Substitutions in an antibody against a polymorphic toxin type 24 domain-containing protein

The target was a polymorphic toxin type 24 domain-containing protein from Actinomycetes: MVARGTICRWQDGPKNGTLYKTDPETGKVTNYTTYDSDGRALKHVDLEGSPHGGVETPHVVEYARNENPKTGQVFVRPSRSVRAAFPWEIP

The starting antibody Fv, numbered sequentially along each chain, was the first template: VH: QVQLVQSGAEVKKPGASVKVSCKASGYTFTSSQINWMRQAPGQGLEWMGWISPFFLYTTYADKFQGRVTFTLDTSISTAYMELSRLRSDDTAVYYCARFNKEPPPHREVDIWGQGTLVTVSS VL: DVVMTQSPLSLPVTLGQPASISCRSSQSLLYDDGRNILHWYLQKPGQSPQLLIYEASNRFSGVPDRFSGSGSGTDFTLKISRVEAEDVGVYYCMQIMETRFTFGQGTKLEIK

In silico complex, binder last:
Amino acid sequence: MVARGTICRWQDGPKNGTLYKTDPETGKVTNYTTYDSDGRALKHVDLEGSPHGGVETPHVVEYARNENPKTGQVFVRPSRSVRAAFPWEIP
Amino acid sequence: QVQLVQSGAEVKKPGASVKVSCKASGYTFTSSQINWMRQAPGQGLEWMGWISPFFLYTTYADKFQGRVTFTLDTSISTAYMELSRLRSDDTAVYYCARFNKEPPPHREVDIWGQGTLVTVSS
Amino acid sequence: DVVMTQSPLSLPVTLGQPASISCRSSQSLLYDDGRNILHWYLQKPGQSPQLLIYEASNRFSGVPDRFSGSGSGTDFTLKISRVEAEDVGVYYCMQIMETRFTFGQGTKLEIK
């Protein structure tokens, strides 16, 4: 999870949807998160802010799918690595 | 019919600024980034940066950071590029171009404006 | 920044003969979805650039089938099977990486 601001919980959201955040003063999108069919995060894109892991904004944190080997429960967590955003990730 | 139509040629003195317009038609203006490029006489293409109309996001090539500003007027589907503190080596044809993302999976700069010659001379 | 290197920079060709232009990138252009974000443009004399080939190998609408693109990763080639007079101009490859775009130096194609 890329740390921006004081509170950020991106792991759950609208099924097959996207949550956008905007700067209330400028109206600019500052970040967004996309979600799979179960409402679990797929990726978080930061458009502004400090570098994370040596990667300047715009950058992407992808969420990995993991299975608990004891219970079979699937959960998501942010990838340890951050990548630069693709141009089409900034429409 | 997708088109990008740019403003006319300009002659400027060193130290001045120039603002080139790029009016889009034939597509949803907020669906695609507008890129700016330039080409000095006898030289190759040089990317200057782009602006996202939907996200209001801008990125500039390092060479132009601090001298170039991209803006929009979405009510008339128009993008603007302003270059300040002009020098003689800024003499070039300036192009706007669309980064097409519609329909998916398009990911290419496909339509260019006709170009705007900016001549900087004392 | 990704450096794009074209060769040759000047390409005189006899009308009706094939032509081949190389583009090499300093970093892989193969994205995680399997596509190469490498495009080819033609700038005819006195005109703005026009898209020929997108994503390494796909012809843009209206582009004749004598144009083809190939390659992956760092090495890409544009081929013209039979050069026609209307093909004269400067050919550019272009890449997208980390939201920054760069062009090759250009290859000027002329008829001998």
């Amino acid at each position: 999870m890329v740390a921006r601001g004081t509170i950020c919980r991106w792991q759950d959201g609208p099924k097959n949807g996207t949550l956008y955040k905007t700067d209330p003063e400028t109206g600019k999108v500052t970040n967004y998160t996309t979600y799979d069919s179960d409402g679990r995060a797929l990726k978080h894109v930061d458009l502004e802010g400090s570098p994370h892991g040596g990667v300047e904004t715009p950058h992407v944190v992808e969420y990995a799918r993991n299975e608990n080997p004891k219970t079979g429960q699937v959960f998501v967590r942010p990838s340890r690595s951050v990548r630069a955003a693709f141009p089409w990730e900034i429409p | 019919q997708v088109q990008l139509v740019q403003s006319g040629a300009e002659v400027k003195k060193p130290g001045a600024s120039v603002k080139v317009s790029c009016k889009a038609s034939g597509y949803t203006f907020t669906s695609s980034q507008i890129n700016w490029m330039r080409q000095a006489p006898g030289q190759g293409l040089e990317w200057m940066g782009w602006i996202s109309p939907f996200f209001l996001y801008t990125t500039y090539a390092d060479k132009f950071q601090g001298r170039v500003t991209f803006t929009l007027d979405t009510s008339i589907s128009t993008a603007y590029m302003e270059l300040s503190r002009l020098r003689s080596d800024d003499t070039a044809v300036y192009y706007c171009a669309r980064f097409n993302k519609e329909p998916p999976p398009h990911r290419e700069v496909d339509i260019w404006g006709q170009g705007t010659l900016v001549t900087v001379s004392s | 920044d990704v450096v794009m290197t074209q060769s040759p920079l000047s390409l005189p060709v006899t009308l009706g003969q094939p032509a081949s232009i190389s583009c090499r990138s300093s970093q892989s252009l193969l994205y995680d979805d399997g596509r190469n974000i490498l495009h080819w443009y033609l700038q005819k004399p006195g005109q703005s650039p026009q898209l020929l080939i997108y994503e390494a190998s796909n012809r843009f609408s209206g582009v004749p089938d004598r144009f083809s693109g190939s390659g992956s990763g760092t090495d890409f080639t544009l081929k013209i099977s039979r050069v026609e007079a209307e093909d004269v101009g400067v050919y550019y490859c272009m890449q997208i990486m980390e939201t920054r775009f760069t062009f090759g130096q250009g290859t000027k194609l002329e008829i001998k």

All structures and changes in binding described here were computed, and none was measured.

1. Heavy-chain Arg107→Phe was predicted to be harmless but no help. Both side chains lay against target Trp88 from CDR-H3, which suggests that an aromatic ring could stand in for arginine's flat guanidinium group and that the positive charge was dispensable. The template kept arginine.

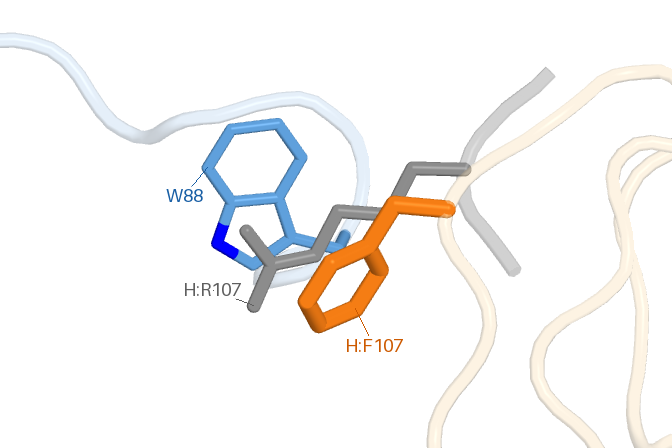
Heavy-chain Arg107→Phe is shown with target Trp88, the old side chain in gray, the new one in orange and the target in blue. Dashes in these pictures mark polar contacts in a single prediction; the description keeps to bonds found in a majority of the models.

2. Light-chain Tyr31→Trp came out behind the template in the prediction. The CDR-L1 tyrosine had rested against target Phe86 and Trp88, whereas the mutant could not be placed reliably on the target. The larger ring may have fitted this aromatic pair poorly, and tyrosine stayed.

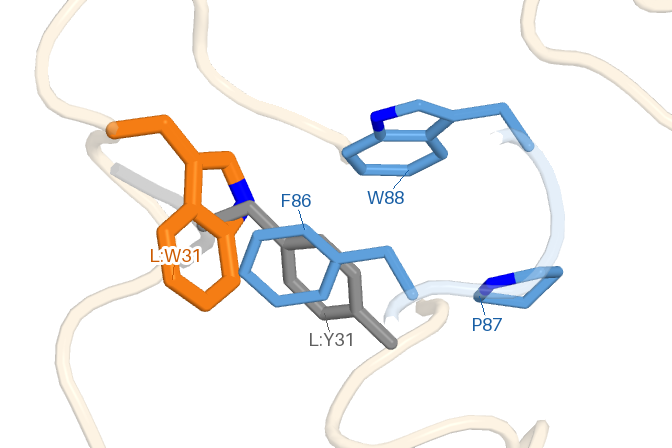
Light-chain Tyr31→Trp is shown with target Phe86, Pro87 and Trp88.

3. Heavy-chain Ser52→Phe was predicted to be harmful and was dropped. This CDR-H2 serine had made a hydrogen bond to the backbone of target Pro91. The mutant's modelled position was uncertain, but phenylalanine lacks a hydroxyl and needs much more room, either of which could have mattered.

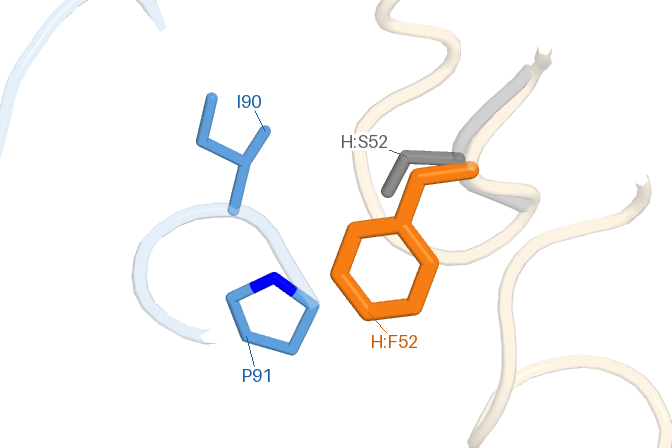
Heavy-chain Ser52→Phe is laid onto the template's pose, beside target Ile90 and Pro91.

4. With light-chain Phe101→Ile, the mutant fell behind in the prediction. The CDR-L3 phenylalanine had pressed against target Pro87, and no dependable structure emerged with isoleucine. Aromatic faces pair well with proline rings, so hydrophobicity alone may have been insufficient. Phenylalanine was retained.

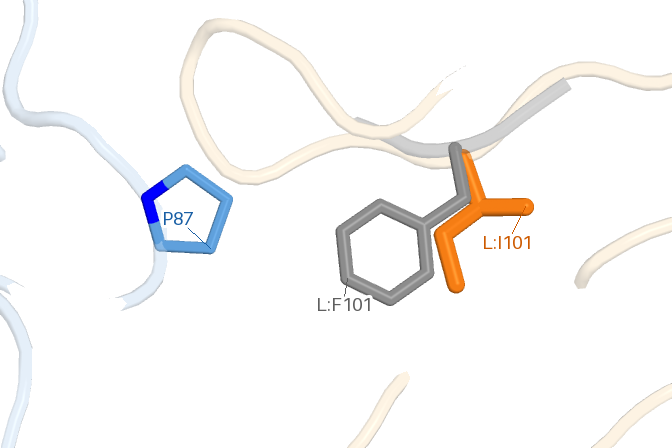
Light-chain Phe101→Ile is shown with target Pro87.

5. Heavy-chain Tyr57→Phe came out about level with the template in the prediction. Either ring at this CDR-H2 position contacted target Pro58 and Ile90, so the hydroxyl apparently contributed little on this nonpolar patch. The template was unchanged.

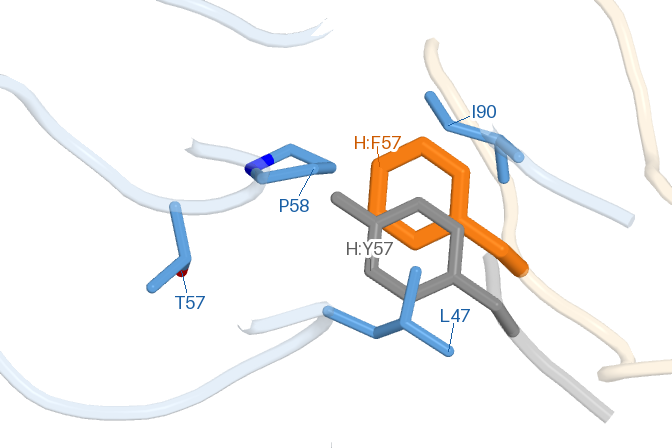
Heavy-chain Tyr57→Phe is shown among target Leu47, Thr57, Pro58 and Ile90.

6. The pair heavy-chain Tyr57→Lys + heavy-chain Arg107→Tyr was predicted to be harmful. The original tyrosine had met target Pro58 and Ile90, and the arginine target Trp88, but the new contacts could not be modelled with confidence. A charged lysine on a nonpolar patch was a plausible cause, although the two effects could not be separated. Neither substitution was kept.

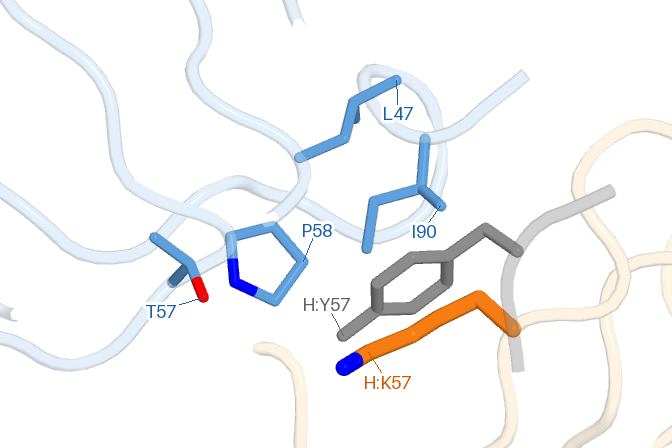
Heavy-chain Tyr57→Lys is shown among target Leu47, Thr57, Pro58 and Ile90.

7. Light-chain Phe101→Arg came out far behind in the prediction and was discarded. The ring against target Pro87 was again removed, and the complex was again uncertain. The loss was larger than with isoleucine, suggesting that a long, charged side chain suited this site even less than a branched hydrophobic one.

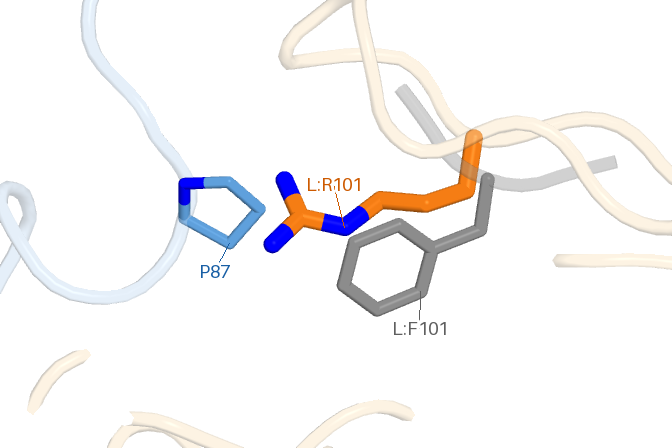
Light-chain Phe101→Arg is shown with target Pro87.

8. Together, heavy-chain Phe54→Val + light-chain Glu98→His were predicted to be helpful, and this mutant became the template. In CDR-H2, valine kept phenylalanine's contact with target Pro91 but gave up target Tyr20. In CDR-L3, glutamate had leaned on target Ala84, while histidine only grazed that residue and target Pro87. Heavy-chain Ser52 took over from heavy-chain Phe55 against target Ile90, and light-chain Tyr31 lost its contact with target Trp88. A better-seated CDR-H2 or the removal of a negative charge may have helped, but neither substitution could be credited alone.

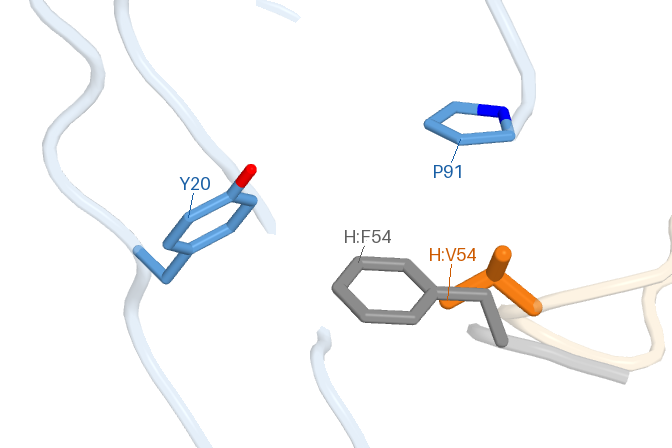
Heavy-chain Phe54→Val is shown with target Tyr20 and Pro91.

9. The prediction put heavy-chain Tyr57→Ala behind the new template. Tyrosine had covered target Pro58 and Ile90, whereas alanine scarcely reached Ile90. Heavy-chain Trp50 and Ser52 also lost contact with target Pro87 and Ile90, respectively, although light-chain Tyr31 regained target Trp88. Since phenylalanine had been tolerated, the ring seemed to be what mattered, and tyrosine stayed.

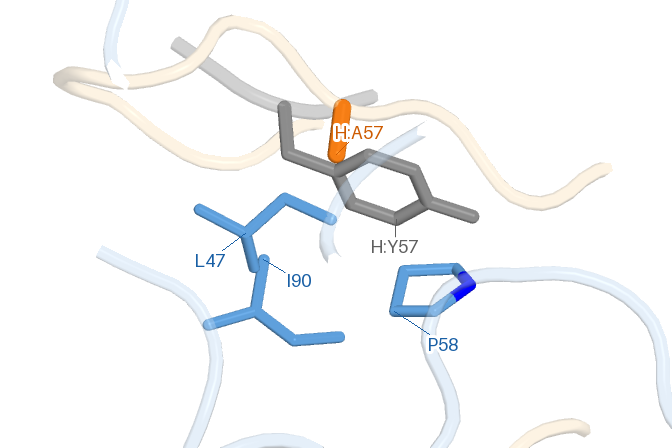
Heavy-chain Tyr57→Ala is shown with target Leu47, Pro58 and Ile90.

10. Heavy-chain Lys101→Gly came out ahead in the prediction and was carried forward. In the template, this CDR-H3 lysine had lain against target Trp88, while glycine made no consistent contact with the target. The contacts therefore did not explain the gain. Glycine may have relieved crowding or allowed a more favorable loop shape.

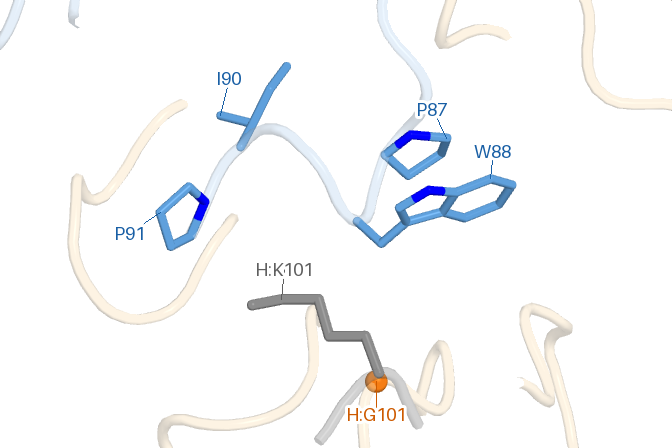
Heavy-chain Lys101→Gly is shown with target Pro87, Trp88, Ile90 and Pro91.

11. Light-chain Thr99→Ile was predicted to be helpful. The CDR-L3 threonine had contacted target Pro58, and isoleucine held that contact while adding target Ala85. Exchanging a hydroxyl for more hydrocarbon probably suited these two nonpolar neighbors. The substitution joined the template.

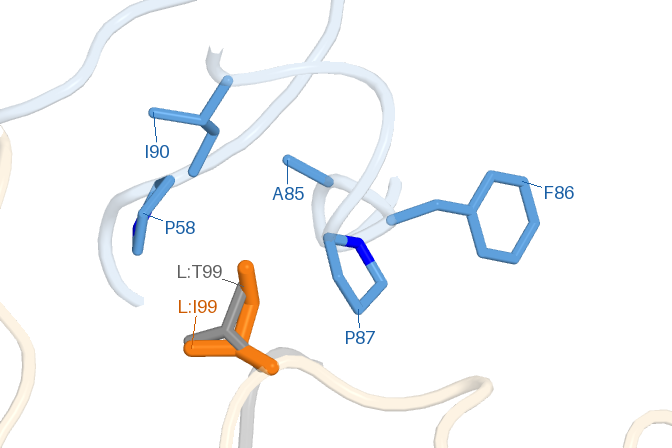
Light-chain Thr99→Ile is shown with target Pro58, Ala85, Phe86, Pro87 and Ile90.

12. With light-chain Ile96→Thr, the mutant moved ahead in the prediction and became the template. Both side chains at this CDR-L3 position only brushed target Pro87 and Trp88, so the contacts offered no explanation. The smaller, more polar residue may have acted indirectly, through the antibody's own loops.

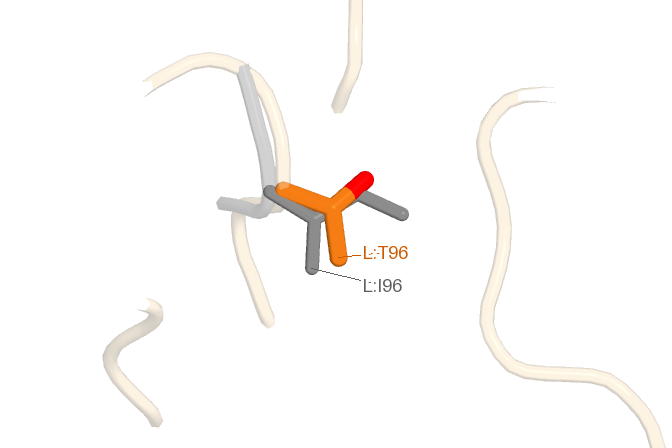
Light-chain Ile96→Thr is shown with no target residue near enough to draw.

13. Heavy-chain Arg107→Gln was predicted to be harmful. Glutamine still contacted target Trp88, as arginine had, while heavy-chain Phe55 exchanged target Val2 for target Leu47. Uncharged phenylalanine had been harmless in an earlier template, so glutamine's smaller surface against the tryptophan seemed a likelier cause than lost charge alone. Arginine remained.

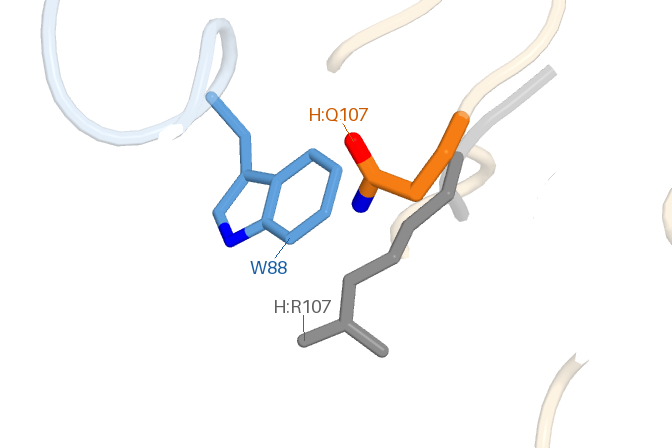
Heavy-chain Arg107→Gln is shown with target Trp88.

14. Heavy-chain Pro53→Leu + light-chain His98→Phe came out behind in the prediction. The CDR-H2 proline had sat against target Pro91, which leucine only skimmed, and both light-chain residues made marginal contact with target Pro87. Heavy-chain Ser52 gained packing against target Pro91, and heavy-chain Val54 a backbone hydrogen bond to it. Heavy-chain Phe55 left target Val2 and replaced heavy-chain Tyr57 against target Leu47. These shifts suggested that the rigid proline had helped shape CDR-H2, but neither substitution was tested alone, and both were dropped.

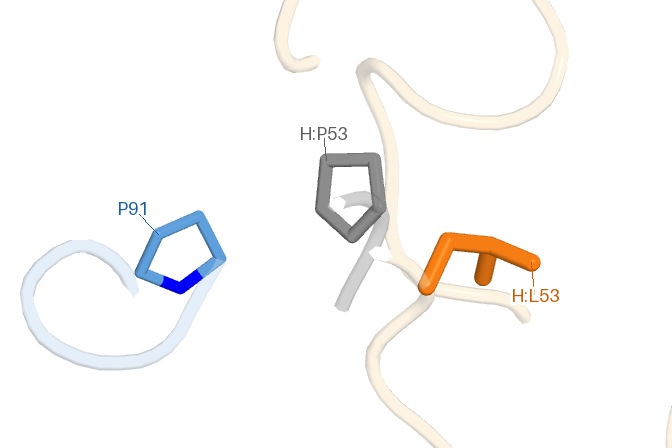
Heavy-chain Pro53→Leu is shown with target Pro91.

15. The combination heavy-chain Trp50→Tyr + heavy-chain Arg107→Glu was predicted to be harmful and was not kept. The CDR-H2 tryptophan had spanned target Pro87 and Ile90, which the smaller tyrosine hardly reached. Glutamate preserved arginine's contact with target Trp88, but a negative charge is generally a poor partner for an electron-rich ring face. Either substitution, or both, could have caused the loss.

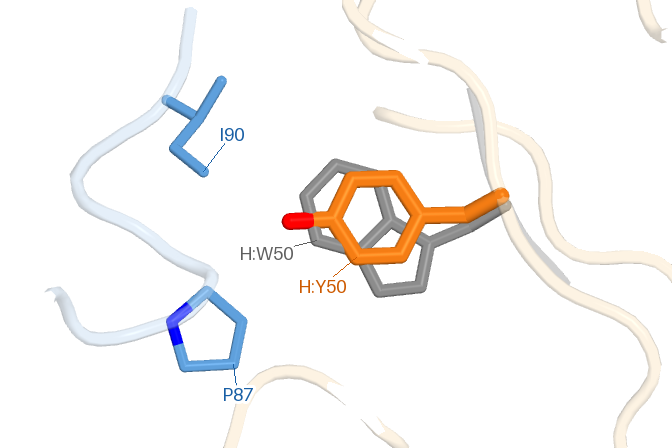
Heavy-chain Trp50→Tyr is shown with target Pro87 and Ile90.

The best design overall was mutant 12, which came out far ahead of the starting antibody in the prediction and had a confidently modelled interface. It carried heavy-chain Phe54→Val + Lys101→Gly and light-chain Ile96→Thr + Glu98→His + Thr99→Ile.

Its sequence was: VH: QVQLVQSGAEVKKPGASVKVSCKASGYTFTSSQINWMRQAPGQGLEWMGWISPVFLYTTYADKFQGRVTFTLDTSISTAYMELSRLRSDDTAVYYCARFNGEPPPHREVDIWGQGTLVTVSS VL: DVVMTQSPLSLPVTLGQPASISCRSSQSLLYDDGRNILHWYLQKPGQSPQLLIYEASNRFSGVPDRFSGSGSGTDFTLKISRVEAEDVGVYYCMQTMHIRFTFGQGTKLEIK

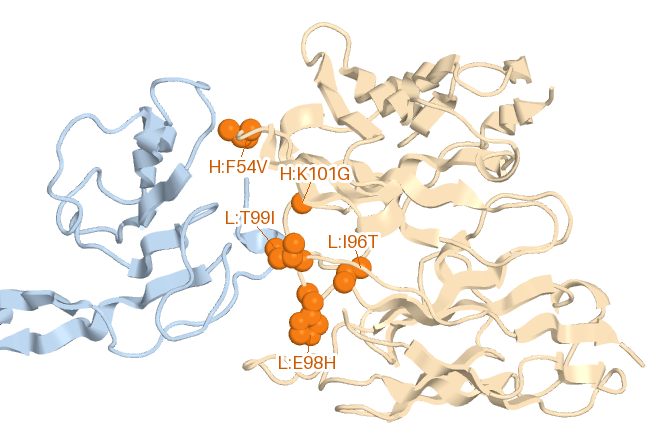
The whole final complex is shown with the target in pale blue, the antibody in pale orange and the side chains that differ from the start as orange spheres.

Against this target, the predictions favored aromatic and nonpolar side chains around its C-terminal stretch, Ala85 to Pro91, and its nearby Pro58. Target Pro87 was met by heavy-chain Trp50 and Phe99 and by light-chain Phe101, where the ring outperformed both replacements. Target Phe86 and Trp88 were better served by tyrosine than tryptophan at light-chain position 31, and Trp88 by a broad, flat group, arginine or phenylalanine, at heavy-chain position 107. Around target Pro58, the preference was for tyrosine or phenylalanine at heavy-chain position 57 and isoleucine at light-chain position 99. Heavy-chain Gln33 bonded to the target backbone and heavy-chain Phe55 contacted target Val2, Tyr20, Val29, Tyr32 and Pro91, though neither was varied.

The predictions also favored several smaller residues: a hydrogen-bonding serine at heavy-chain position 52, glycine at heavy-chain 101, threonine at light-chain 96, and heavy-chain Val54 when paired with light-chain His98. They argued against adding bulk at heavy-chain Ser52, removing the ring at heavy-chain Tyr57 and, most strongly, putting a charged arginine in place of light-chain Phe101.